# A nanobody against a phage protein, substitution by substitution

The target is a phage protein, or possibly one domain of it. The binding site is mostly helical and mixes the greasy surfaces of methionine and aromatic residues with positively charged lysines and arginines.

Target sequence: MHQINMPMPDHYFPDDAKWIQEQLTKLSPSMRQKALVKYSEVYQTEWEREQVPYRKDNKARHEANVRLREFIKRYQRAMQGYTAKPLSI

Starting nanobody: QVQLVESGGGSVQAGGSLRLSCAASGRTFDIDMMAWFRQAPGKERENVAVIFDDDGSTYYAESVKGRFTISRDNAKNTVYLQMNSLKPEDTAVYYCAAFELGDTFLGFFEDDQYWGQGTQVTVSS

Backbone model:
């Protein structure tokens, strides 16, 4: 079982702690702070938005984790100089 | 949208110095980091230096540590690359880049990077 060695978001699903920590260590300290704040905001917003009580945690963790994963991907691509993603709709 | 204009490139003898500038204009409030990249003929583009907006921390490629310094003038929305002790292997087109990463948390996955047109740096023996 992994120990949590760094600041975590104010709101997150505890079972995701290891994965979240692994993602956060890939960021500079500056970007890590931004990710912590934004992750918590998405989690709480989506948790409150879901009306079915037993679905709240899964909705919130899904939305927050998807956005953290994409943030990490874009950060890594920026550090490597890859071109922009395809046009969005 | 953000426009980036590089300047300061040119030719110099080995051991010399150059200072590149990158002026950013447009909607710059959401830029999270700015960077210099370079591409030599026949090689892949590589990261040279990065400066992060929030705390001003920096990153340097190992090949330029101690010789190059990235800095920012917030009043002018301008990022600089001071290049000292230049070597022929530093010859390349140098590009300024800016990255908006925060929109990902809003659920938007649009273009998040802006690039200048590049400025040539040539270092002769």
């Amino acid at each position: 079982m992994h120990q949590i060695n760094m600041p975590m978001p104010d709101h997150y699903f505890p079972d995701d702690a290891k994965w979240i920590q692994e993602q956060l260590t890939k960021l500079s300290p500056s970007m890590r702070q931004k990710a912590l704040v934004k992750y918590s905001e998405v989690y709480q917003t989506e948790w409150e938005r879901e009306q079915v009580p037993y679905r709240k945690d899964n909705k919130a963790r899904h939305e927050a984790n998807v956005r953290l994963r994409e943030f990490i991907k874009r950060y890594q691509r920026a550090m490597q100089g890859y071109t922009a993603k395809p046009l969005s709709i | 949208q953000v426009q980036l204009v590089e300047s300061g490139g040119g030719s110099v003898q080995a051991g010399g110095s150059l200072r590149l500038s990158c002026a950013a204009s447009g909607r710059t409030f959401d830029i999270d980091m700015m960077a210099w990249f370079r591409q030599a003929p026949g090689k892949e583009r590589e990261n040279v230096a990065v400066i992060f907006d929030d705390d001003g921390s920096t990153y340097y490629a190992e090949s330029v540590k101690g010789r190059f310094t990235i800095s920012r003038d917030n009043a002018k929305n301008t990022v600089y690359l001071q290049m000292n002790s230049l070597k022929p292997e530093d010859t390349a087109v140098y590009y300024c880049a800016a990255f908006e990463l925060g929109d990902t948390f809003l659920g938007f996955f649009e273009d998040d990077q802006y690039w200048g047109q590049g400025t040539q740096v040539t270092v002769s023996s």

Residues are numbered sequentially along each chain, not by an antibody scheme. All structures and effects on binding are computed by a structure prediction model, and none is measured. Every substitution is in the binder and is made on the best design so far.

## CDR2 and CDR3 at the helical face

Design 1 makes L101P in CDR3, where the leucine packs against the target's F71, R74 and Y75. Carrying L101P, the nanobody is probably a weaker binder than the starting design. The model cannot place it reliably. Proline shortens the side chain and constrains the backbone, and either might unsettle the loop.

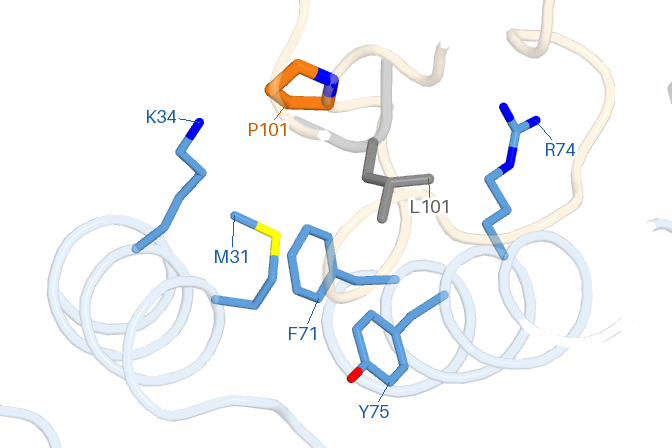
L101P laid onto the earlier pose, with the old side chain gray, the new one orange, and target residues including F71, R74 and Y75 blue. The close-ups each come from a single predicted structure, whose polar contacts are dashed; the text goes by what most predictions agree on, which may be fewer bonds.

Design 2 makes F52E in CDR2, replacing a ring that rests on the target's S28, M31 and Y75. The variant behaves in the model as an improved binder and becomes the best design so far. E52 still lies against M31 and now hydrogen-bonds to S28, while binder N47 gains a bond to the backbone of target A78. An acid plausibly suits this edge, which offers serine hydroxyls and the nearby charge of K34.

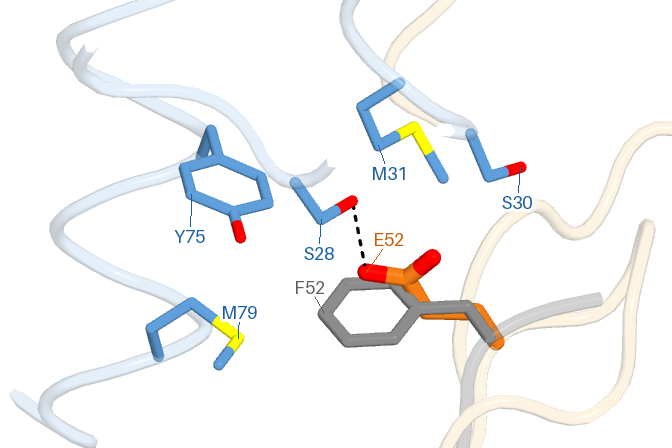
F52E beside target S28, S30, M31 and Y75.

Design 3 combines L101V with F105L. L101 covers the target's F71, R74 and Y75, while F105 sits among A35, K38, Y39, V42, R67, L68 and F71. With both in place, predicted binding falls sharply, and no dependable pose emerges. The smaller side chains may leave these surfaces underfilled, though we cannot divide the blame between them.

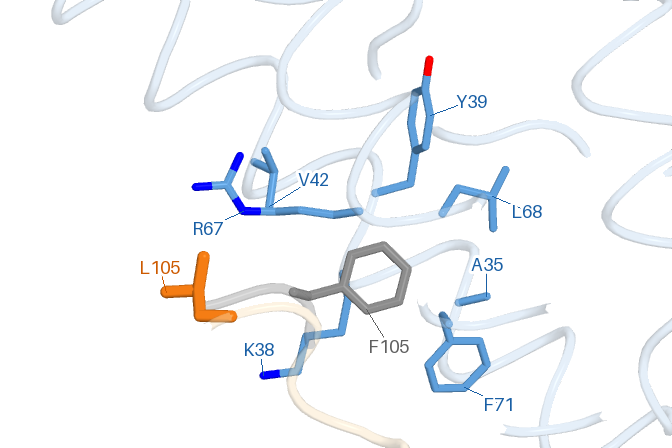
F105L laid onto the earlier pose, among target A35, K38, Y39, V42, R67, L68 and F71.

## CDR1 and the flanks of CDR3

Design 4 makes D32R in CDR1, where the aspartate touches the target's M31 and forms a salt bridge with K34. With the best design so far as the baseline, D32R greatly lowers predicted affinity. The complex no longer takes a well-defined arrangement. The likely cause is charge reversal, which turns an attraction to K34 into a repulsion.

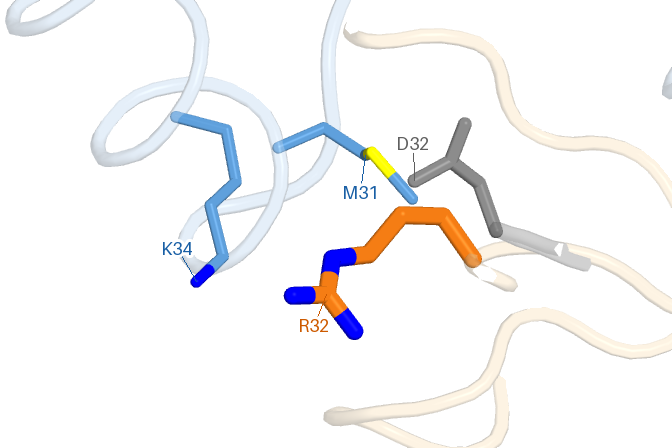
D32R near target M31 and K34.

Design 5 pairs F99L with L101T. F99 lies against the target's A78, and L101 against F71, R74 and Y75. From what the model says, the pair likely diminishes binding severely, and the docking becomes uncertain. Both substitutions remove hydrophobic surface, and threonine also brings a hydroxyl to an aromatic patch, so either could be responsible.

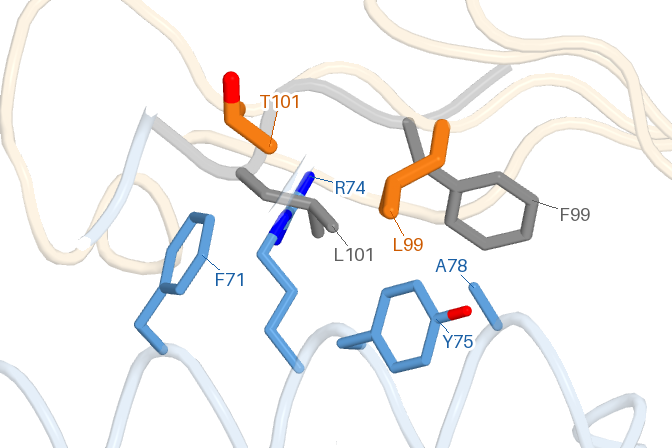
L101T and F99L with target F71, R74, Y75 and A78.

Design 6 makes D111Q, at a position with no consistent target contact. Given D111Q, the variant is expected to roughly equal the best design so far, and it is not kept. The glutamine finds no steady partner either, which probably explains the tolerance, although binder F109 and E110 lose contacts with target R67 and R74, respectively.

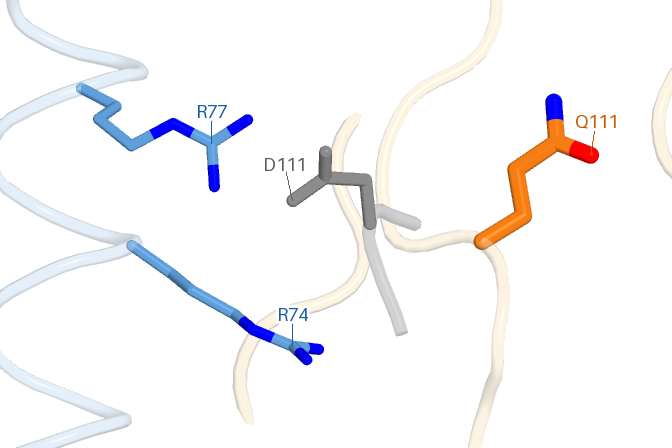
D111Q with target R74 and R77.

## The middle of CDR3

Design 7 combines L101V, at the target's F71, R74 and Y75, with L106T, where the leucine only grazes R67. Carrying both, the nanobody is probably a weaker binder than the best design so far. V101 keeps the leucine's partners and adds target M31, but binder F109 loses its hold on R67 and R74, and N47 its bond to A78. The binder may sit slightly differently, through the effect of either substitution.

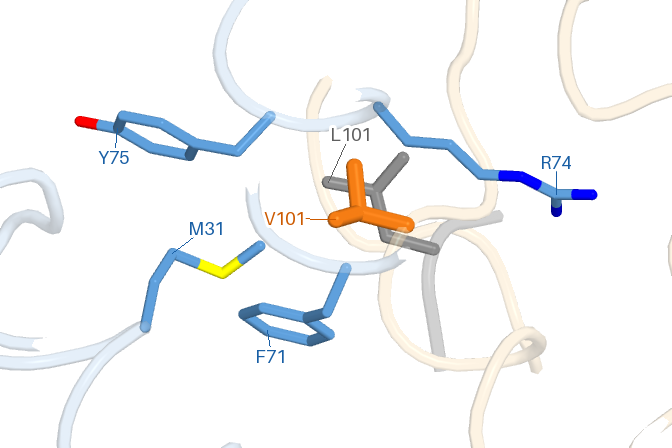
L101V against target M31, F71, R74 and Y75.

Design 8 makes T104P, where the threonine leans on the target's E70 and F71. The variant behaves in the model as a compromised binder. P104 keeps both partners, adds R74 and makes a backbone hydrogen bond to R67, but binder F109 leaves target E70 and N47 loses its bond to A78. A rigid proline may buy local contacts at the expense of the wider fit.

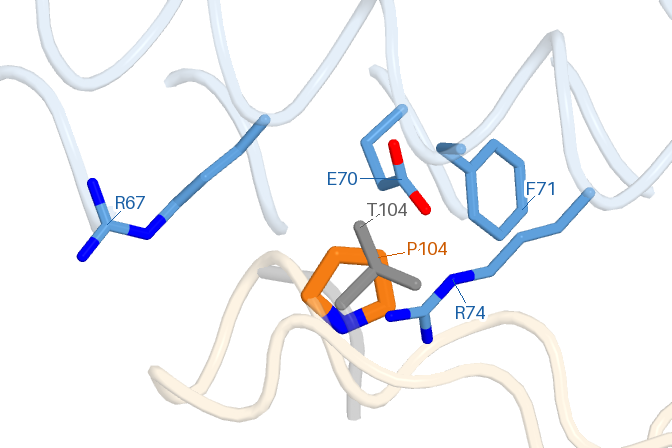
T104P among target R67, E70, F71 and R74.

Design 9 makes F109N. The phenylalanine packs against the target's V66, R67 and E70, and its backbone bonds to R74. With F109N in place, predicted binding stays about level, and F109 is retained. The asparagine makes no lasting contact, so the ring's packing apparently contributes little. A visible contact need not be an important one.

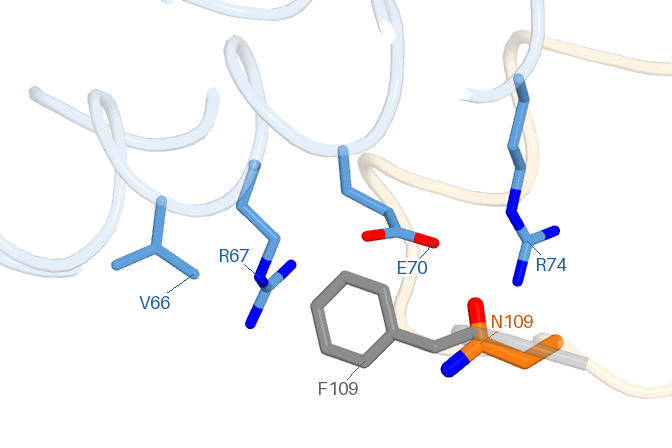
F109N near target V66, R67, E70 and R74.

## The serine edge and the surface around A78

Design 10 makes E52N, replacing the glutamate that bonds to the target's S28 and touches M31. Against the best design so far, E52N lowers predicted affinity steeply, leaving no trustworthy pose. Asparagine can form hydrogen bonds, but it may fail here because it has neither glutamate's reach and charge nor the original phenylalanine's packing surface.

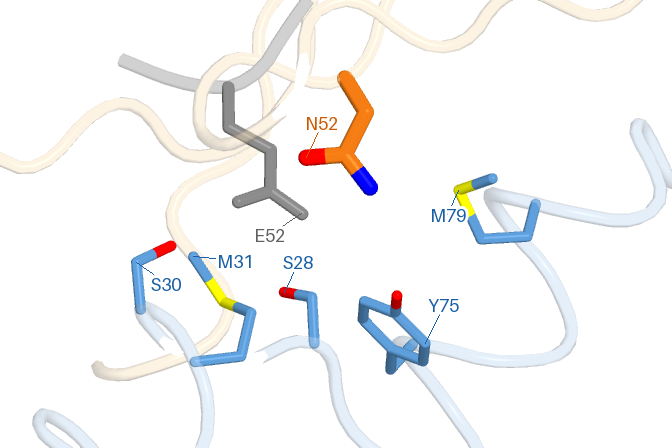
E52N beside target S28, S30 and M31.

Design 11 pairs F99G with D111E. F99 rests on the target's A78, whereas D111 has no regular partner. From what the model says, the pair likely diminishes binding, and the binder's position becomes unclear. Removing the ring and loosening the backbone seems more disruptive than lengthening a free acid, but the two are not tested separately.

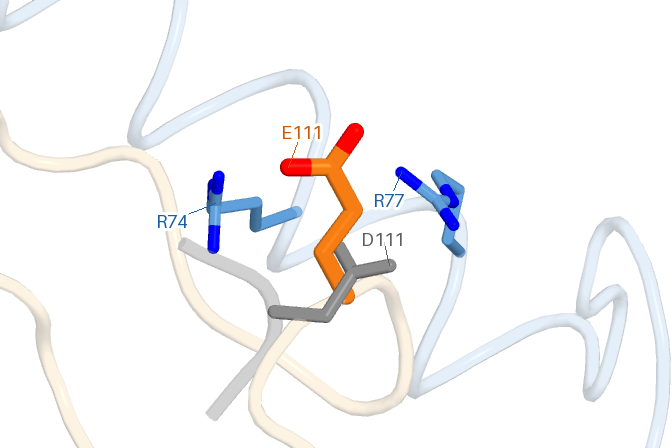
D111E laid onto the earlier pose, with target R74 and R77.

Design 12 combines M33L in CDR1 with T104A. M33 contacts the target's M31, Y75, A78 and M79, and T104 contacts E70 and F71. Given these substitutions, the variant is expected to surpass the best design so far, and both are carried forward. L33 only brushes Y75 and A78, while A104 adds R74 to the threonine's partners, and the backbones of binder F109 and E110 release R74. Alanine may let the loop settle closer without proline's constraint, but the gain belongs to the pair.

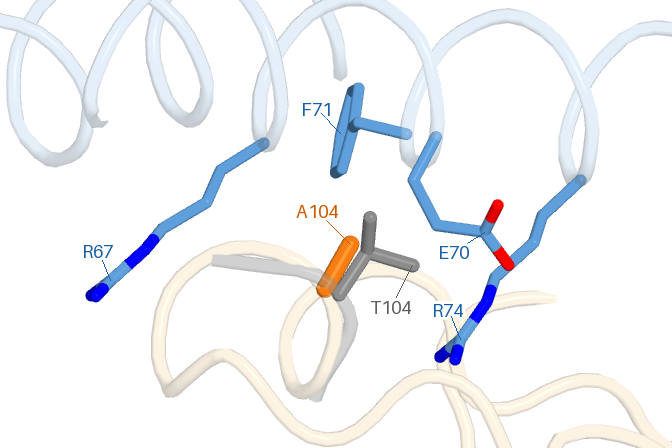
T104A among target R67, E70, F71 and R74.

## CDR3 beside the lysines and arginines

Design 13 makes G102S, where the glycine scarcely reaches the target's F71. Carrying G102S, the nanobody is probably a stronger binder, and it becomes the best design so far. The serine makes only glancing contact with K34 and F71, so the contacts do not explain the gain. A small side chain may steady the loop without crowding it.

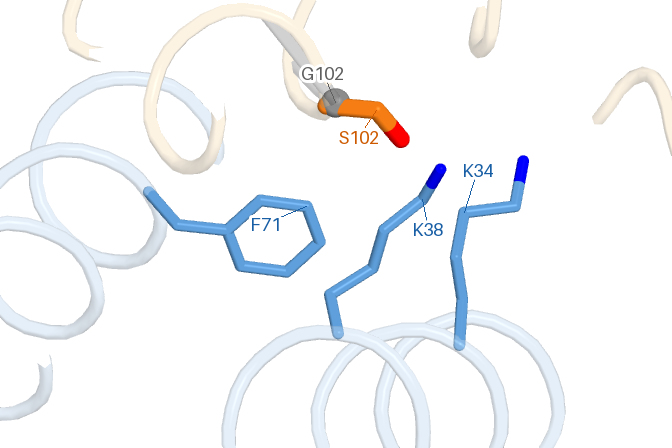
G102S near target K34, K38 and F71.

Design 14 makes F108H, at a residue whose backbone now hydrogen-bonds to the target's R74. The variant behaves in the model as a binder about equivalent to the best design so far, and it is not adopted. Histidine keeps the bond, as we might expect when the main chain does the work.

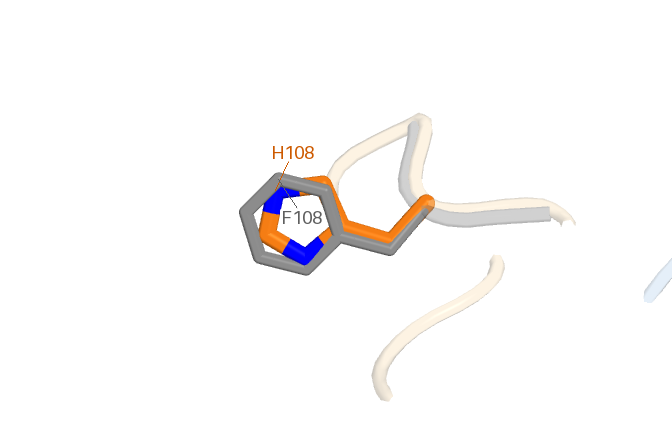
F108H, with no target residue close enough to be drawn.

Design 15 pairs D103E with G107S. The old residues lightly touch the target's R74 and R67, respectively. With both in place, predicted binding falls. E103 forms a salt bridge with K38, and S107 has no stable contact. Meanwhile binder E52, E100 and A104 lose contacts with target M31, R74 and E70, in that order. Either substitution could be shifting the loop at a cost the new salt bridge does not repay.

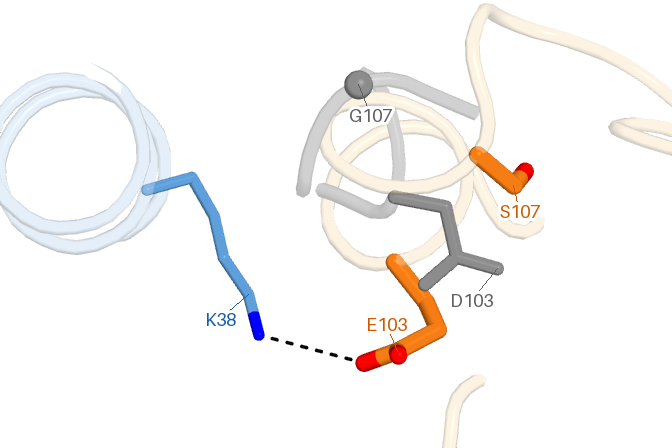
D103E and G107S with target K38, the old binder laid onto the new pose.

Design 16 combines F99D with S102V. F99 packs against the target's A78, and S102 skims K34 and F71. With the best design so far as the baseline, the pair lowers predicted affinity by a wide margin. D99 pairs with target R77 and V102 presses on K34 and K38, but binder F109 and D112 lose packing on R67 and R74. The lost ring, the bulkier residue at 102, or both may outweigh the new contacts.

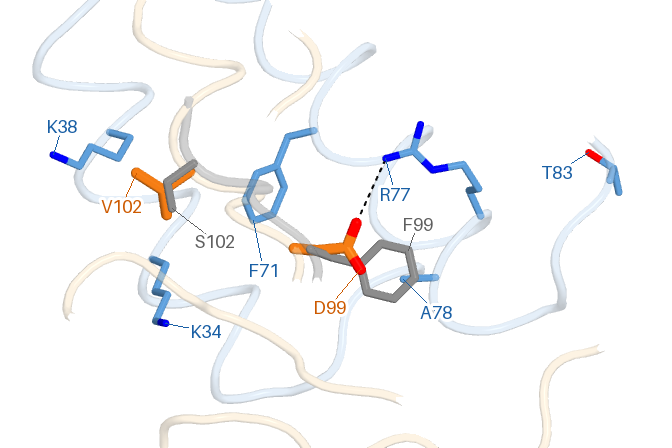
S102V and F99D with target K34, K38, F71, R77 and A78.

## From the serine edge to the aromatic patch

Design 17 makes E52R. By now the glutamate bonds to both S28 and S30 of the target and lies against M31. From what the model says, E52R likely diminishes binding greatly. Of these contacts, arginine keeps only the bond to S30. Its positive charge is probably unwelcome near K34, consistent with the preference for glutamate over both neutral residues tried here.

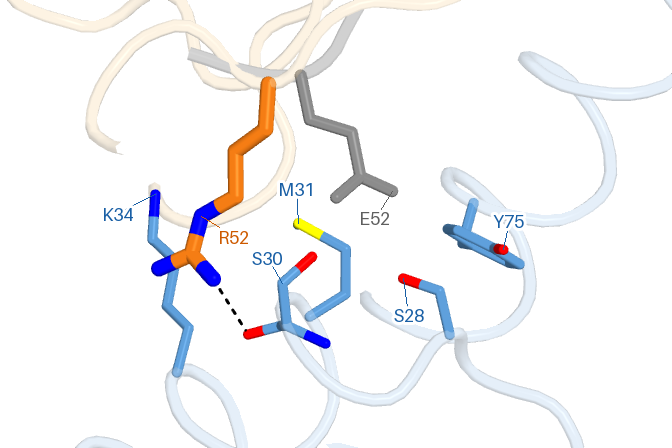
E52R beside target S28, S30, M31 and K34.

Design 18 makes S102N, where the serine lies just within reach of the target's K34 and F71. Given S102N, the variant is expected to fall short of the best design so far. Asparagine touches the same residues just as faintly, so the contacts offer no clear explanation. A preference for a very small side chain would fit this result and the design containing valine.

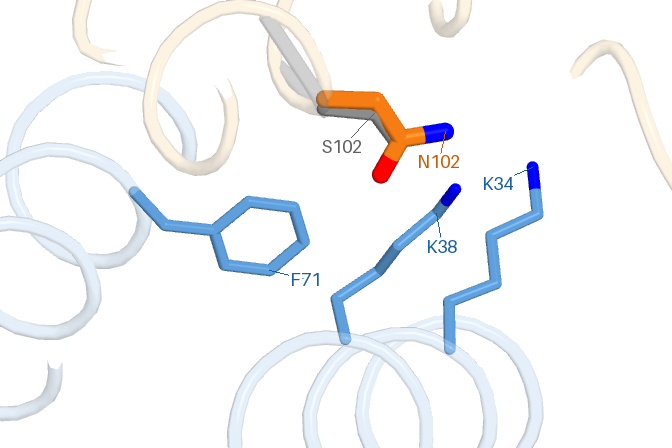
S102N near target K34, K38 and F71.

Design 19 returns to L101P in the present background, where the leucine still packs against the target's F71, R74 and Y75. Carrying L101P, the nanobody is probably a weaker binder than the best design so far. This time proline is modelled against all three partners, but binder E52 loses target M31 and E100 loses its backbone bond to R74. Proline may reach the patch only by distorting the surrounding fit.

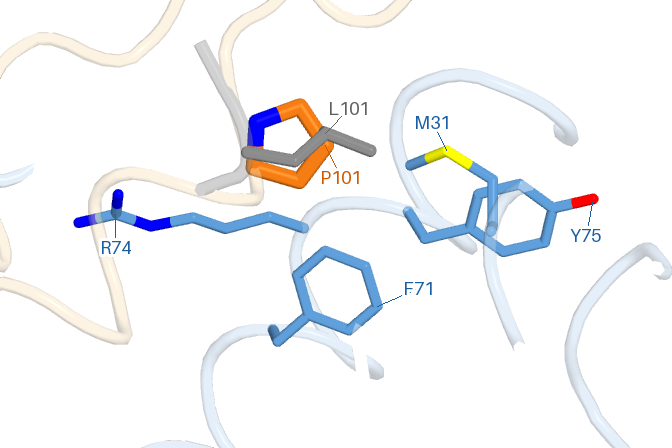
L101P against target F71, R74 and Y75, with M31 nearby.

## What the target asks of a binder

The best design overall is design 13, which carries M33L, F52E, G102S and T104A. It is predicted to bind far better than the starting nanobody, with a confidently modelled interface.

Final sequence: QVQLVESGGGSVQAGGSLRLSCAASGRTFDIDLMAWFRQAPGKERENVAVIEDDDGSTYYAESVKGRFTISRDNAKNTVYLQMNSLKPEDTAVYYCAAFELSDAFLGFFEDDQYWGQGTQVTVSS

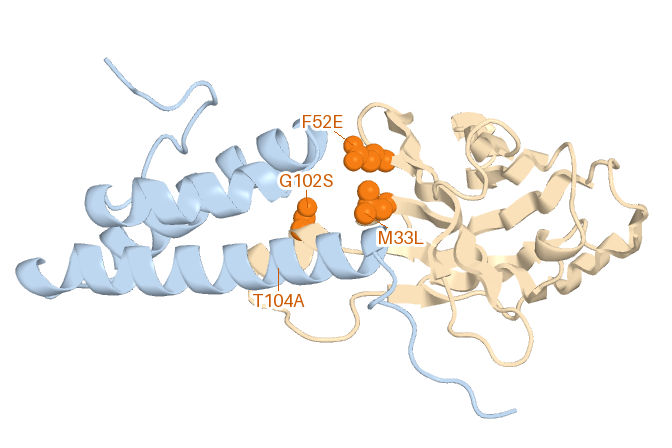
The final complex, with the target pale blue, the binder pale orange and the side chains that differ from the start as orange spheres.

The predictions favor a hydrophobic core supplied by CDR3: binder L101 on the target's F71, R74 and Y75, F105 in the pocket lined by Y39, V42, L68 and F71, and F99 on A78. Every design that alters one of these fares worse, although only position 101 is changed alone. Binder V50 and Y59 extend the packing to target M79, but are not varied.

Around that core, the predictions favor acids. Binder D32 pairs with target K34, and E52 bonds to S28 and S30. The untested D54 and D112 add salt bridges to K34 and R74. Small residues suit the CDR3 loop, with serine at 102 and alanine at 104, the latter supported only together with L33. Binder positions 108, 109 and 111 each tolerate the single substitution tried.

The predictions argue against arginine at 32 or 52, asparagine at 52 or 102, and proline at 101 or 104. They also warn against giving up established packing for a new salt bridge, since both designs that gain one at a substituted residue are expected to bind more weakly.